The starting design is an antibody Fv that sits mainly by its heavy chain on a ubiquitin-like domain-containing protein from Clostridia. Every structure and binding outcome described here is a computational prediction, not a measurement.

Target sequence: MDQDKVIITVNFIKRNISHDLEVPLDISANELCFALFELYLPSTEESFEHYYLRTERPIALLKGDSTLREFGIRNGSIINITR

Starting design: VH: QVQLVQSGAEVKKPGSSVKVSCKASGYTFTSSGISWVRQAPGQGLEYLGYIEAKYNITNYNEKFKGRVTITADKSTSTAYMELSSLRSEDTAVYYCARELNRLKDDDDVDVWGQGTMVTVSS VL: DVVMTQSPLSLPVTLGQPASISCRSSQSLVLGVDKGFLNWFQQRPGQSPRRLIYKVSNRDSGVPDRFSGSGSGTDFTLKISRVEAEDVGVYYCMQSLQRPHTFGQGTKLEIK

The two are predicted to dock like this:
């Protein structure tokens, strides 16, 4: 499939920093959320199970077993991290 | 014992492409990422990009403007870096390195491959 | 991109004497409670870089205790309490707060 990966922007709101990532569309919203938590969030006492990331394009909570394609993640989608 | 073994040296003409391999052993390949760093002769270190091996999430240094492509093959525990539209300025030793994530005690680049010399000349 | 500036770029040292290498970042490398995402690497002649220090002051496994790191915010220091012949090489600082990770220019340590 030619549209297997898309470029998204991850915003760190409190630090005013943005990173572009290339992500495959065939992973789940939960898997992306977990990966972002591991890649970018410092060690905390909180589990990622109690923490949701907000998306734009679509406007939603990044959660669930749907693939990113089914979730609607696409080139230019944004994920906002408030930590 | 963690080990990253890279493919052999290459000589390339300007305008061509090179693809360097990096085979990992001694750890669970999908538990961390692989980054790529280069060093031109007599120069410092320059970060090219990164791949998270479990979900194939990538990030590239914008300086290379779409000339670099990083991939990973979980079945062979091997990462690849391809640099296209080669110029003489791309002559360098190219290193792969294991990059741990921030949730671990060892947050960052920790183990390096032996390096791959890429020479770009007419 | 975070700019990393090392000094000195050349460091001739007498065997058994201390050495000190400075690294400064163009922005704070602190995130949360951590002292900073600042790392030190050693590259011996003809070898790949080897990590010495991560998160400012933590020595990597197998690194002699004569190596120590300190600093916070934007100013960091690598110290070698007593330089040995095996310490010859180039030393790099690297920030790992954000990608692309960026390196200092390197400090070449030589025995005079």
């Amino acid at each position: 499939m030619d549209q297997d990966k898309v470029i998204i922007t991850v915003n760190f709101i409190k630090r005013n920093i943005s990173h572009d990532l290339e992500v495959p569309l065939d992973i789940s919203a939960n898997e992306l959320c977990f990966a972002l938590f591991e890649l970018y969030l410092p060690s905390t006492e909180e589990s990622f199970e109690h923490y949701y990331l907000r998306t734009e394009r679509p406007i939603a909570l990044l959660k669930g077993d749907s693939t990113l394609r089914e979730f609607g993640i696409r080139n230019g989608s944004i994920i906002n991290i408030t930590r | 014992q963690v080990q990253l073994v890279q493919s052999g040296a290459e000589v390339k003409k300007p305008g061509s492409s090179v693809k360097v391999s990096c085979k990992a052993s001694g750890y669970t390949f999908t538990s961390s990422g692989i980054s790529w760093v280069r060093q031109a002769p007599g120069q410092g270190l320059e970060y090219l990009g990164y791949i998270e091996a479990k979900y194939n999430i990538t990030n590239y240094n914008e300086k290379f403007k779409g000339r670099v492509t990083i991939t990973a093959d979980k079945s062979t525990s091997t990462a690849y870096m391809e640099l296209s539209s080669l110029r003489s300025e791309d002559t360098a030793v190219y290193y792969c390195a294991r990059e741990l994530n921030r949730l671990k005690d060892d947050d960052d680049v920790d183990v390096w491959g032996q390096g791959t010399m890429v020479t770009v000349s007419s | 991109d975070v700019v990393m500036t090392q000094s000195p770029l050349s460091l001739p040292v007498t065997l058994g004497q201390p050495a000190s290498i400075s690294c400064r970042s163009s922005q704070s490398l602190v995130l949360g409670v951590d002292k900073g995402f600042l790392n030190w690497f050693q590259q011996r002649p003809g070898q790949s870089p080897r990590r010495l220090i991560y998160k400012v002051s933590n020595r990597d496994s197998g690194v002699p205790d004569r190596f120590s790191g300190s600093g916070s915010g934007t100013d960091f220091t690598l110290k070698i309490s007593r330089v040995e012949a095996e310490d010859v090489g180039v030393y790099y600082c690297m920030q790992s707060l954000q990608r692309p990770h960026t390196f200092g220019q390197g400090t070449k340590l030589e025995i005079k």

Binder residues are marked HC (heavy chain) or LC (light chain) and numbered sequentially along each chain, rather than by an antibody scheme.

CDR-H2 spans a strand and a helix of the target. Along the strand, HC Ile57 rests on Leu21 and Val23, HC Thr58 hydrogen-bonds to Glu22, and HC Asn59 meets Asp20 and Leu21. Toward the helix, HC Tyr55 covers target Ile27, Glu31 and Ala35, while HC Tyr50 lies against Leu39. CDR-H3 reaches target Glu38 and Leu41, and LC Leu31 touches target Pro42.

Each variant is built on and compared with the reference, the best design so far, beginning with this one.

## Variant 1: HC positions 52 and 102

HC glutamate 52 to glycine is paired with HC arginine 102 to asparagine. The glutamate, in CDR-H2, grazes target Leu39, and the arginine, in CDR-H3, leans on target Leu41.

Computed binding goes down sharply, and the starting design remains the reference. The variant cannot be placed reliably on the target. Glycine may loosen its loop and asparagine may lack the arginine's reach, but their effects cannot be separated.

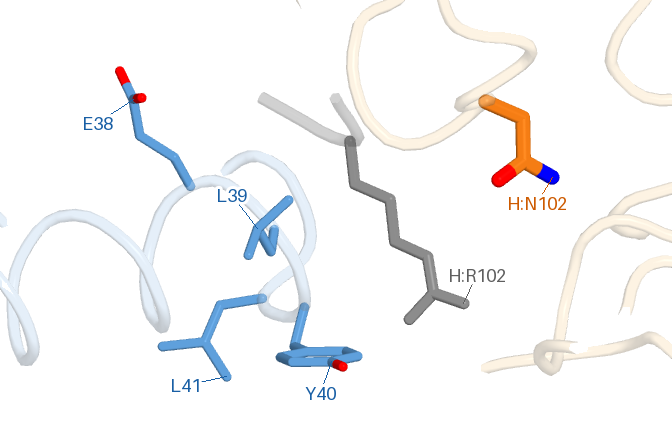
HC arginine 102 to asparagine is overlaid on the reference pose, with the old side chain gray, the new one orange, and target Glu38, Leu39, Tyr40 and Leu41 blue. These views use one predicted model apiece and draw its polar contacts as dashes; the text follows the consensus of the predictions, so the two can differ.

## Variant 2: HC position 59

The substitution is HC asparagine 59 to methionine, in CDR-H2. The asparagine hydrogen-bonds to the backbone of target Asp20 and lies against Leu21.

This variant outperforms in silico and becomes the reference. Methionine gives up the hydrogen bond but stays on Leu21, while nearby HC Asn56 gains hydrogen bonds to target Gln3 and Lys5. A flexible, nonpolar side chain probably suits the leucine surface better than an amide, which is costly to withdraw from water.

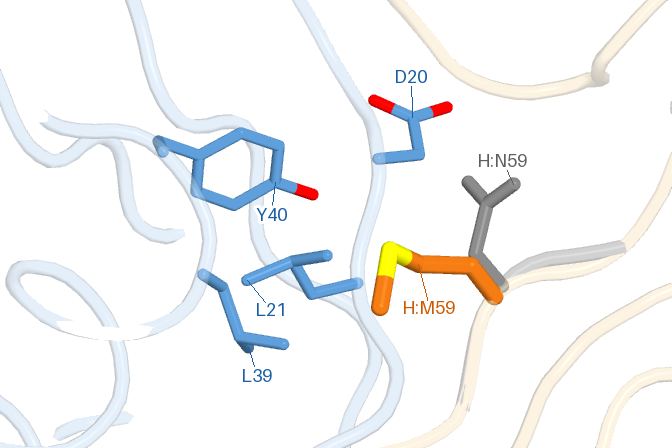
HC asparagine 59 to methionine is shown with target Asp20, Leu21, Leu39 and Tyr40.

## Variant 3: HC position 57

HC isoleucine 57 to tyrosine changes the CDR-H2 residue that rests on Leu21 and Val23 of the target strand.

The substitution is predicted to be severely damaging and is dropped. No dependable bound arrangement emerges. A likely explanation is that compact isoleucine fits this hydrophobic patch closely, leaving little room for a long, rigid ring with a polar tip.

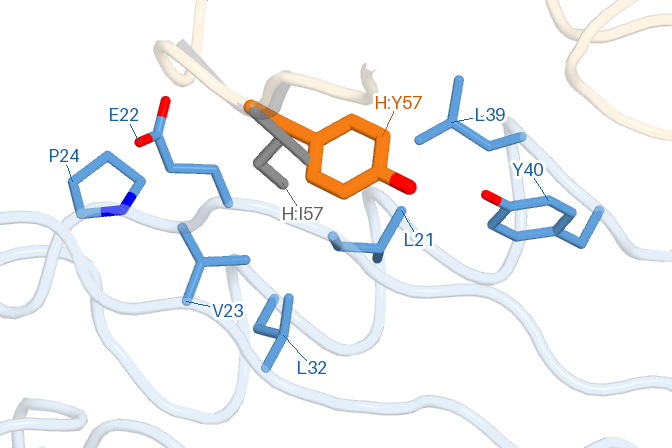
HC isoleucine 57 to tyrosine is overlaid on the reference pose near target Leu21, Val23, Leu32 and Leu39.

## Variant 4: HC positions 57 and 104

Here HC isoleucine 57 to tyrosine comes with HC lysine 104 to tyrosine. The isoleucine contacts target Leu21 and Val23, whereas the CDR-H3 lysine has no lasting partner on the target.

The pair is predicted to bind far worse, and neither substitution is kept. Again the binder's placement is uncertain. Tyrosine at HC 57 is enough to cause such a loss, so little can be concluded about HC 104.

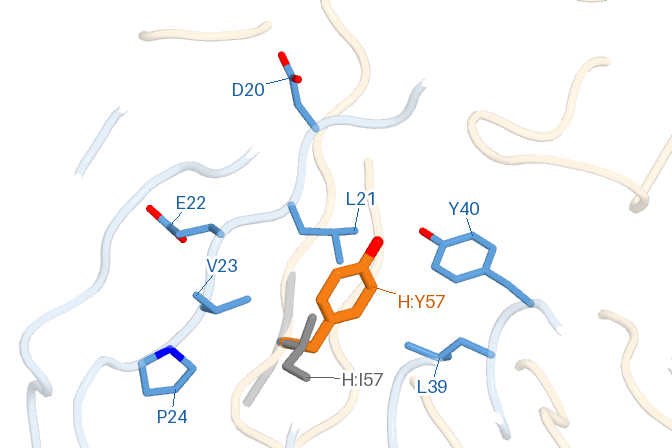
HC isoleucine 57 to tyrosine is laid onto the reference pose beside target Asp20 through Pro24, Leu39 and Tyr40.

## Variant 5: HC positions 50 and 55

CDR-H2 receives HC tyrosine 50 to glutamate and HC tyrosine 55 to leucine. The first ring touches target Leu39, and the second spreads over Ile27, Glu31, Phe34 and Ala35.

Computed binding stays about level, so the reference stands. HC Glu50 only brushes Leu39, and HC Leu55 keeps Ile27 and Glu31. Elsewhere, LC Gln98 meets target Ile17, and HC Glu52 no longer sits near the like charge of target Glu38. These shifts may offset the reduced packing.

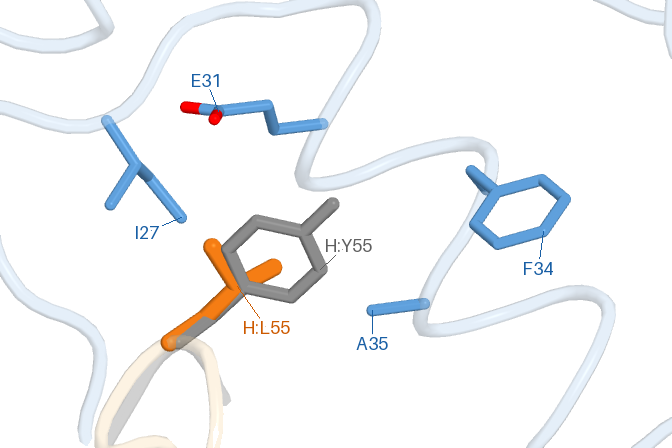
HC tyrosine 55 to leucine appears with target Ile27, Glu31, Phe34 and Ala35.

## Variant 6: HC position 58

HC threonine 58 to glutamate alters a CDR-H2 residue that hydrogen-bonds to target Glu22, both backbone to backbone and through a side-chain interaction.

The variant underperforms in silico and is set aside. Glutamate preserves the backbone bond and forms a salt bridge with target Lys5, but brings its negative charge close to Glu22. HC Asn56 also loses its bonds to target Gln3 and Lys5. Repulsion plausibly outweighs the salt bridge, since a new charge feels all of its neighbors.

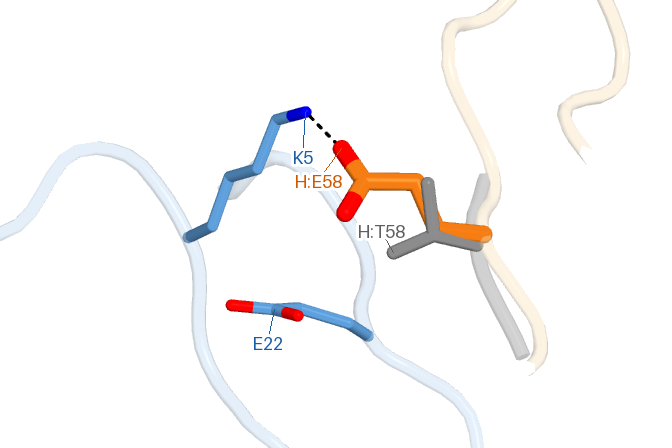
HC threonine 58 to glutamate is shown with target Lys5 and Glu22.

## Variant 7: LC position 31

In CDR-L1, LC leucine 31 to glutamine replaces a side chain that, in the current reference, lies against target Arg15.

The substitution is predicted to be tolerated, with no clear gain, and is not adopted. Glutamine makes only glancing contact with Arg15, and the close approach of HC Glu52 to target Glu38 disappears. The leucine's packing seems to contribute little.

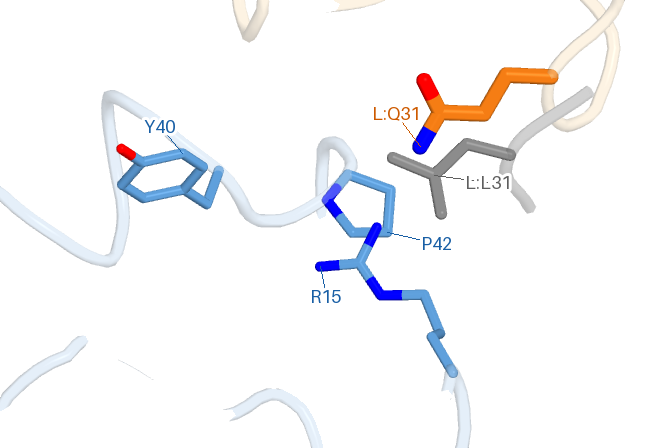
LC leucine 31 to glutamine is drawn with target Arg15, Tyr40 and Pro42.

## Variant 8: HC position 58

HC threonine 58 to alanine removes a hydroxyl and a methyl group from the residue that hydrogen-bonds to target Glu22.

Computed binding goes up, and this becomes the reference, carrying HC Met59 with it. Alanine retains only the backbone pairing with Glu22. HC Asn56 loses its bonds to target Gln3 and Lys5, LC Leu31 leaves target Arg15, and HC Arg102 approaches that same positive residue.

These contacts do not explain the gain. Given the glutamate result, a small, uncharged side chain may simply let the backbones pair more comfortably.

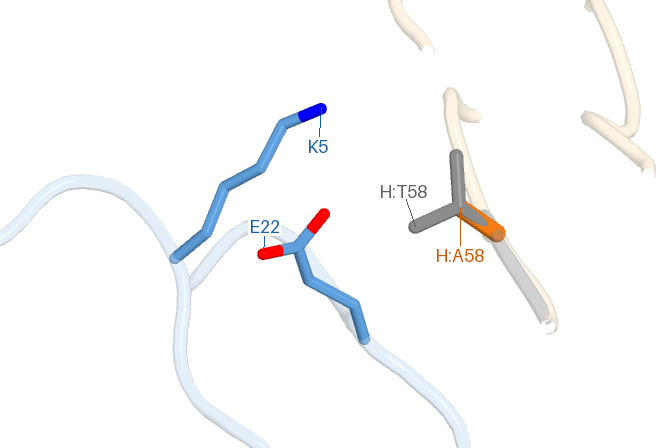
HC threonine 58 to alanine appears beside target Lys5 and Glu22.

## Variant 9: LC position 33

LC valine 33 to aspartate puts a charge at a CDR-L1 position with no persistent target contact.

Predicted binding is essentially unchanged, and valine stays. Aspartate finds no steady partner either, although LC Arg99 gains a backbone hydrogen bond with target His19. The position probably faces solvent, where a charge is easily accommodated.

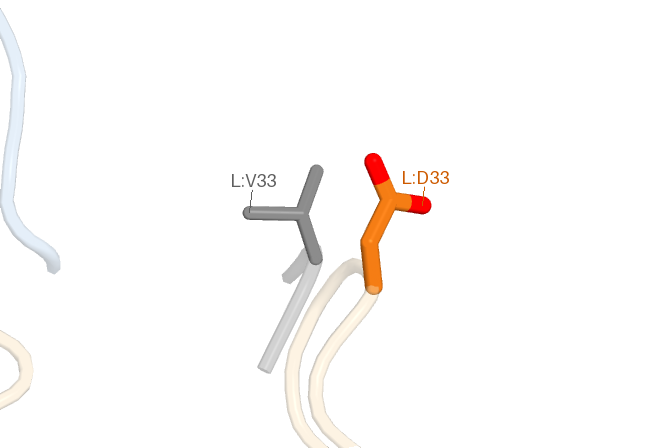
LC valine 33 to aspartate is shown with no target residue near enough to draw.

## Variant 10: HC position 55 and LC position 31

This variant combines HC tyrosine 55 to tryptophan with LC leucine 31 to phenylalanine. The tyrosine covers target Ile27, Glu31, Phe34 and Ala35, while the leucine now just skims Arg15.

Together they are predicted to weaken binding, and both are discarded. Tryptophan holds Glu31 and Ala35 but loses Ile27 and Phe34. Phenylalanine reaches target Arg15, Leu41 and Pro42, and LC Arg99 adds hydrogen bonds with target His19 and Leu39. A poorer fit at HC 55 could outweigh these additions, though neither substitution is tested alone.

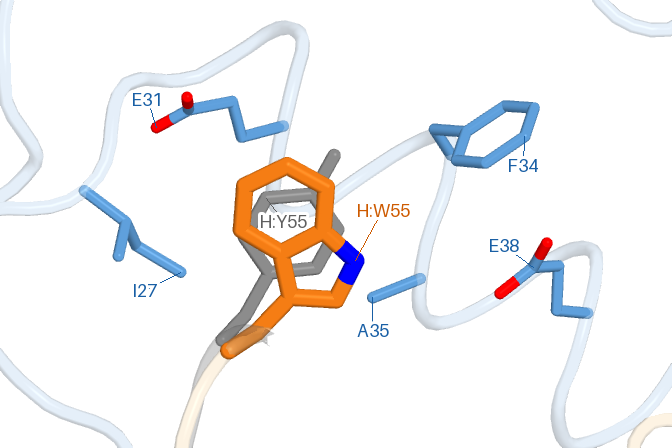
HC tyrosine 55 to tryptophan is drawn with target Ile27, Glu31, Phe34, Ala35 and Glu38.

## Variant 11: HC position 57

HC isoleucine 57 to tyrosine is now made next to HC Ala58. In this reference the isoleucine contacts target Leu21, Val23 and Ile27.

The variant underperforms heavily in silico, so isoleucine remains. The prediction settles on no trustworthy pose, which suggests that shrinking the neighboring side chain makes no room for the ring.

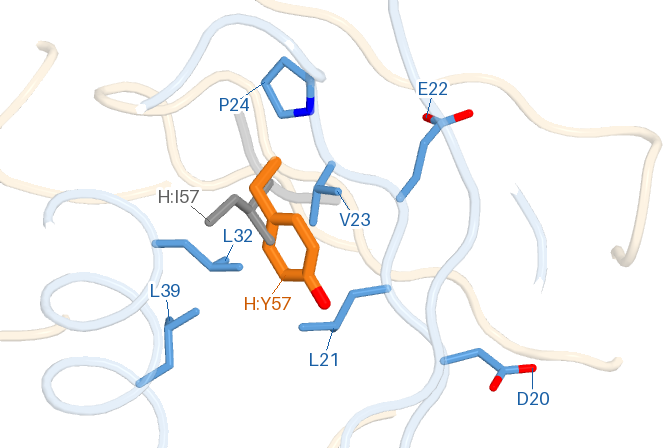
HC isoleucine 57 to tyrosine is superimposed on the reference pose near target Asp20 through Pro24, Leu32 and Leu39.

## Variant 12: HC positions 101 and 103

CDR-H3 receives HC asparagine 101 to leucine and HC leucine 103 to glutamine. The asparagine hydrogen-bonds to target Glu38, and the original leucine lies across Phe37, Glu38, Leu41 and Pro42, where the helix runs into a loop.

The combination is predicted to be advantageous and becomes the reference. HC Leu101 rests against Glu38. HC Gln103 keeps contact with Phe37 and Glu38, and its backbone hydrogen-bonds to those of Glu38 and Leu41. Between them, HC Arg102 gains a backbone bond to target Glu38 and packing against Tyr40 and Leu41.

The loop appears to settle more closely against the end of the helix, where backbone groups are often free to pair. The credit belongs to the two substitutions jointly.

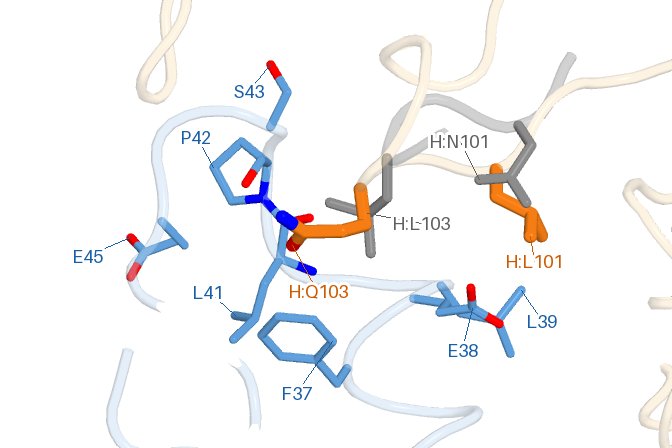
HC asparagine 101 to leucine and HC leucine 103 to glutamine are shown with target Phe37, Glu38, Leu41 and Pro42.

## Variant 13: HC position 55

HC tyrosine 55 to leucine is made on its own, replacing a ring that touches target Ile27, Glu31 and Ala35.

The variant is predicted to bind about as well as the reference, which is retained. Leucine loses Ala35 but holds Ile27 and Glu31. An aromatic ring therefore seems dispensable, and the Ile27 contact, which tryptophan lacks, may matter more.

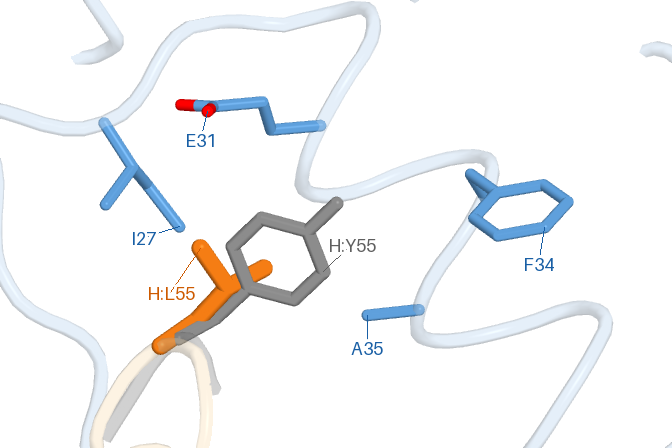
HC tyrosine 55 to leucine is seen against target Ile27, Glu31, Phe34 and Ala35.

## Variant 14: HC position 103

HC glutamine 103 to phenylalanine changes the residue that lies on target Phe37 and Glu38 and pairs its backbone with Glu38 and Leu41.

Computed binding drops steeply, and glutamine stays. Phenylalanine maintains the packing and the Glu38 bond but loses the bond to Leu41. HC Arg102 also leaves target Tyr40, and HC Met59 leaves target Leu39. The bulky ring probably shifts CDR-H3, with effects reaching into CDR-H2.

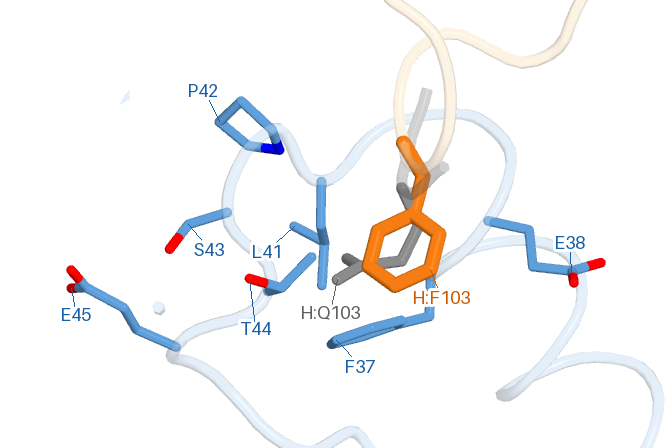
HC glutamine 103 to phenylalanine appears with target Phe37, Glu38 and Leu41 through Glu45.

## Variant 15: HC position 57 and LC position 32

HC isoleucine 57 to tryptophan accompanies LC glycine 32 to threonine. The isoleucine sits on target Leu21 and Val23, and the CDR-L1 glycine has no stable contact.

This pair is predicted to weaken binding greatly and is rejected. Threonine stays unengaged. Tryptophan hydrogen-bonds to the backbone of target Glu22 and touches Val23, Pro24, Ile27, Leu32 and Ala35, but leaves Leu21. Meanwhile, HC Glu52 and HC Met59 lose target Leu39, and HC Tyr55 loses Ala35.

The large ring may make its contacts by prying its neighbors away. That would fit the tyrosine results, although a cost from replacing the glycine cannot be excluded.

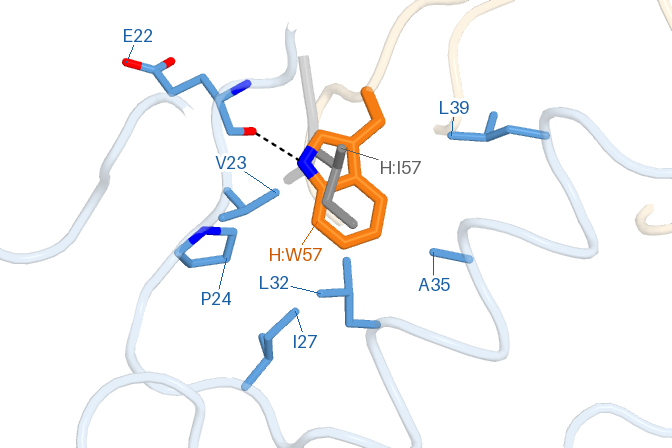
HC isoleucine 57 to tryptophan is shown among target Glu22, Val23, Pro24, Ile27, Leu32, Ala35 and Leu39.

## Variant 16: HC position 56

HC asparagine 56 to threonine affects a CDR-H2 residue in only faint contact with target Lys5, Glu22 and Pro24.

In silico the variant roughly ties with the reference and is not carried forward. Threonine makes a backbone hydrogen bond with Lys5, and LC Val33 meets target Thr44. Both contacts are probably too peripheral to add much.

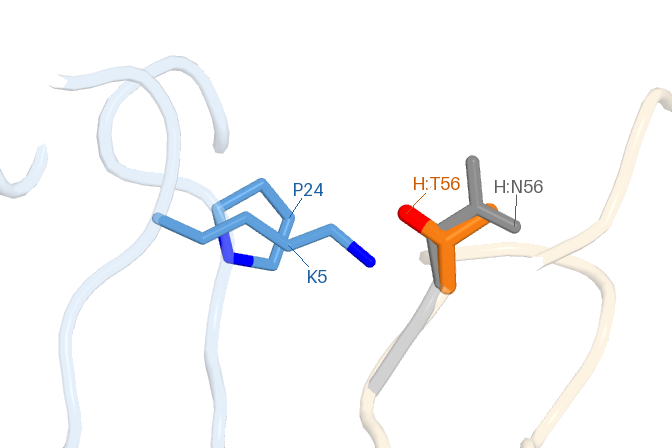
HC asparagine 56 to threonine is drawn beside target Lys5 and Pro24.

## Variant 17: HC position 107 and LC position 32

HC aspartate 107 to methionine is combined with LC glycine 32 to histidine. The CDR-H3 aspartate scarcely reaches target Leu39, and the glycine has no regular partner.

The pair is predicted to be tolerated without benefit, leaving the reference unchanged. Methionine remains at the fringe of Leu39, while histidine settles against target Pro42. Added light-chain contact again appears to count for little.

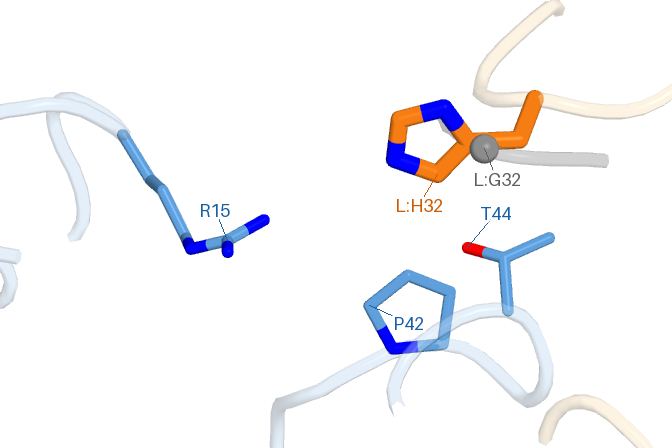
LC glycine 32 to histidine is shown with target Arg15, Pro42 and Thr44.

## What the predictions favor

The best design overall is variant 12, which is predicted to bind far better than the start, with a confidently modelled interface. It carries HC asparagine 59 to methionine, HC threonine 58 to alanine, HC asparagine 101 to leucine and HC leucine 103 to glutamine.

Final design: VH: QVQLVQSGAEVKKPGSSVKVSCKASGYTFTSSGISWVRQAPGQGLEYLGYIEAKYNIAMYNEKFKGRVTITADKSTSTAYMELSSLRSEDTAVYYCARELLRQKDDDDVDVWGQGTMVTVSS VL: DVVMTQSPLSLPVTLGQPASISCRSSQSLVLGVDKGFLNWFQQRPGQSPRRLIYKVSNRDSGVPDRFSGSGSGTDFTLKISRVEAEDVGVYYCMQSLQRPHTFGQGTKLEIK

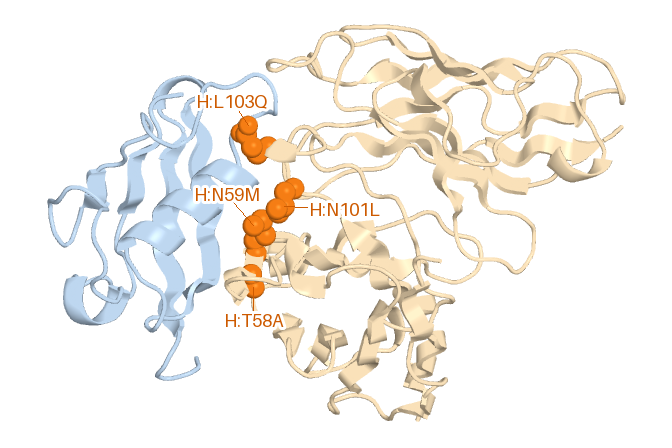
The final complex shows the target in pale blue and the binder in pale orange, with side chains that differ from the start as orange spheres.

Along the target strand, the predictions favor aliphatic side chains flanking a backbone pairing: compact isoleucine at HC 57 on Leu21 and Val23, small alanine at HC 58 opposite Glu22, and flexible methionine at HC 59 bridging Leu21 and Leu39. Framework HC Tyr60 also engages target Glu22, while HC Tyr50 and HC Glu52 adjoin target Leu39. At HC 55, either tyrosine or leucine serves to cover target Ile27 and Glu31.

At the end of the target helix, they favor a CDR-H3 that bonds backbone to backbone with Glu38 and Leu41. Nonpolar HC Leu101 and slender, polar HC Gln103 support this in combination, with the long HC Arg102 lying along target Leu39 through Pro42.

The predictions argue against large aromatic rings at HC 57, phenylalanine at HC 103 and a negative charge at HC 58, and the CDR-L1 substitutions tried bring no gain. Above all, they favor side chains that leave both of these heavy-chain loops seated over those that merely touch more of the target.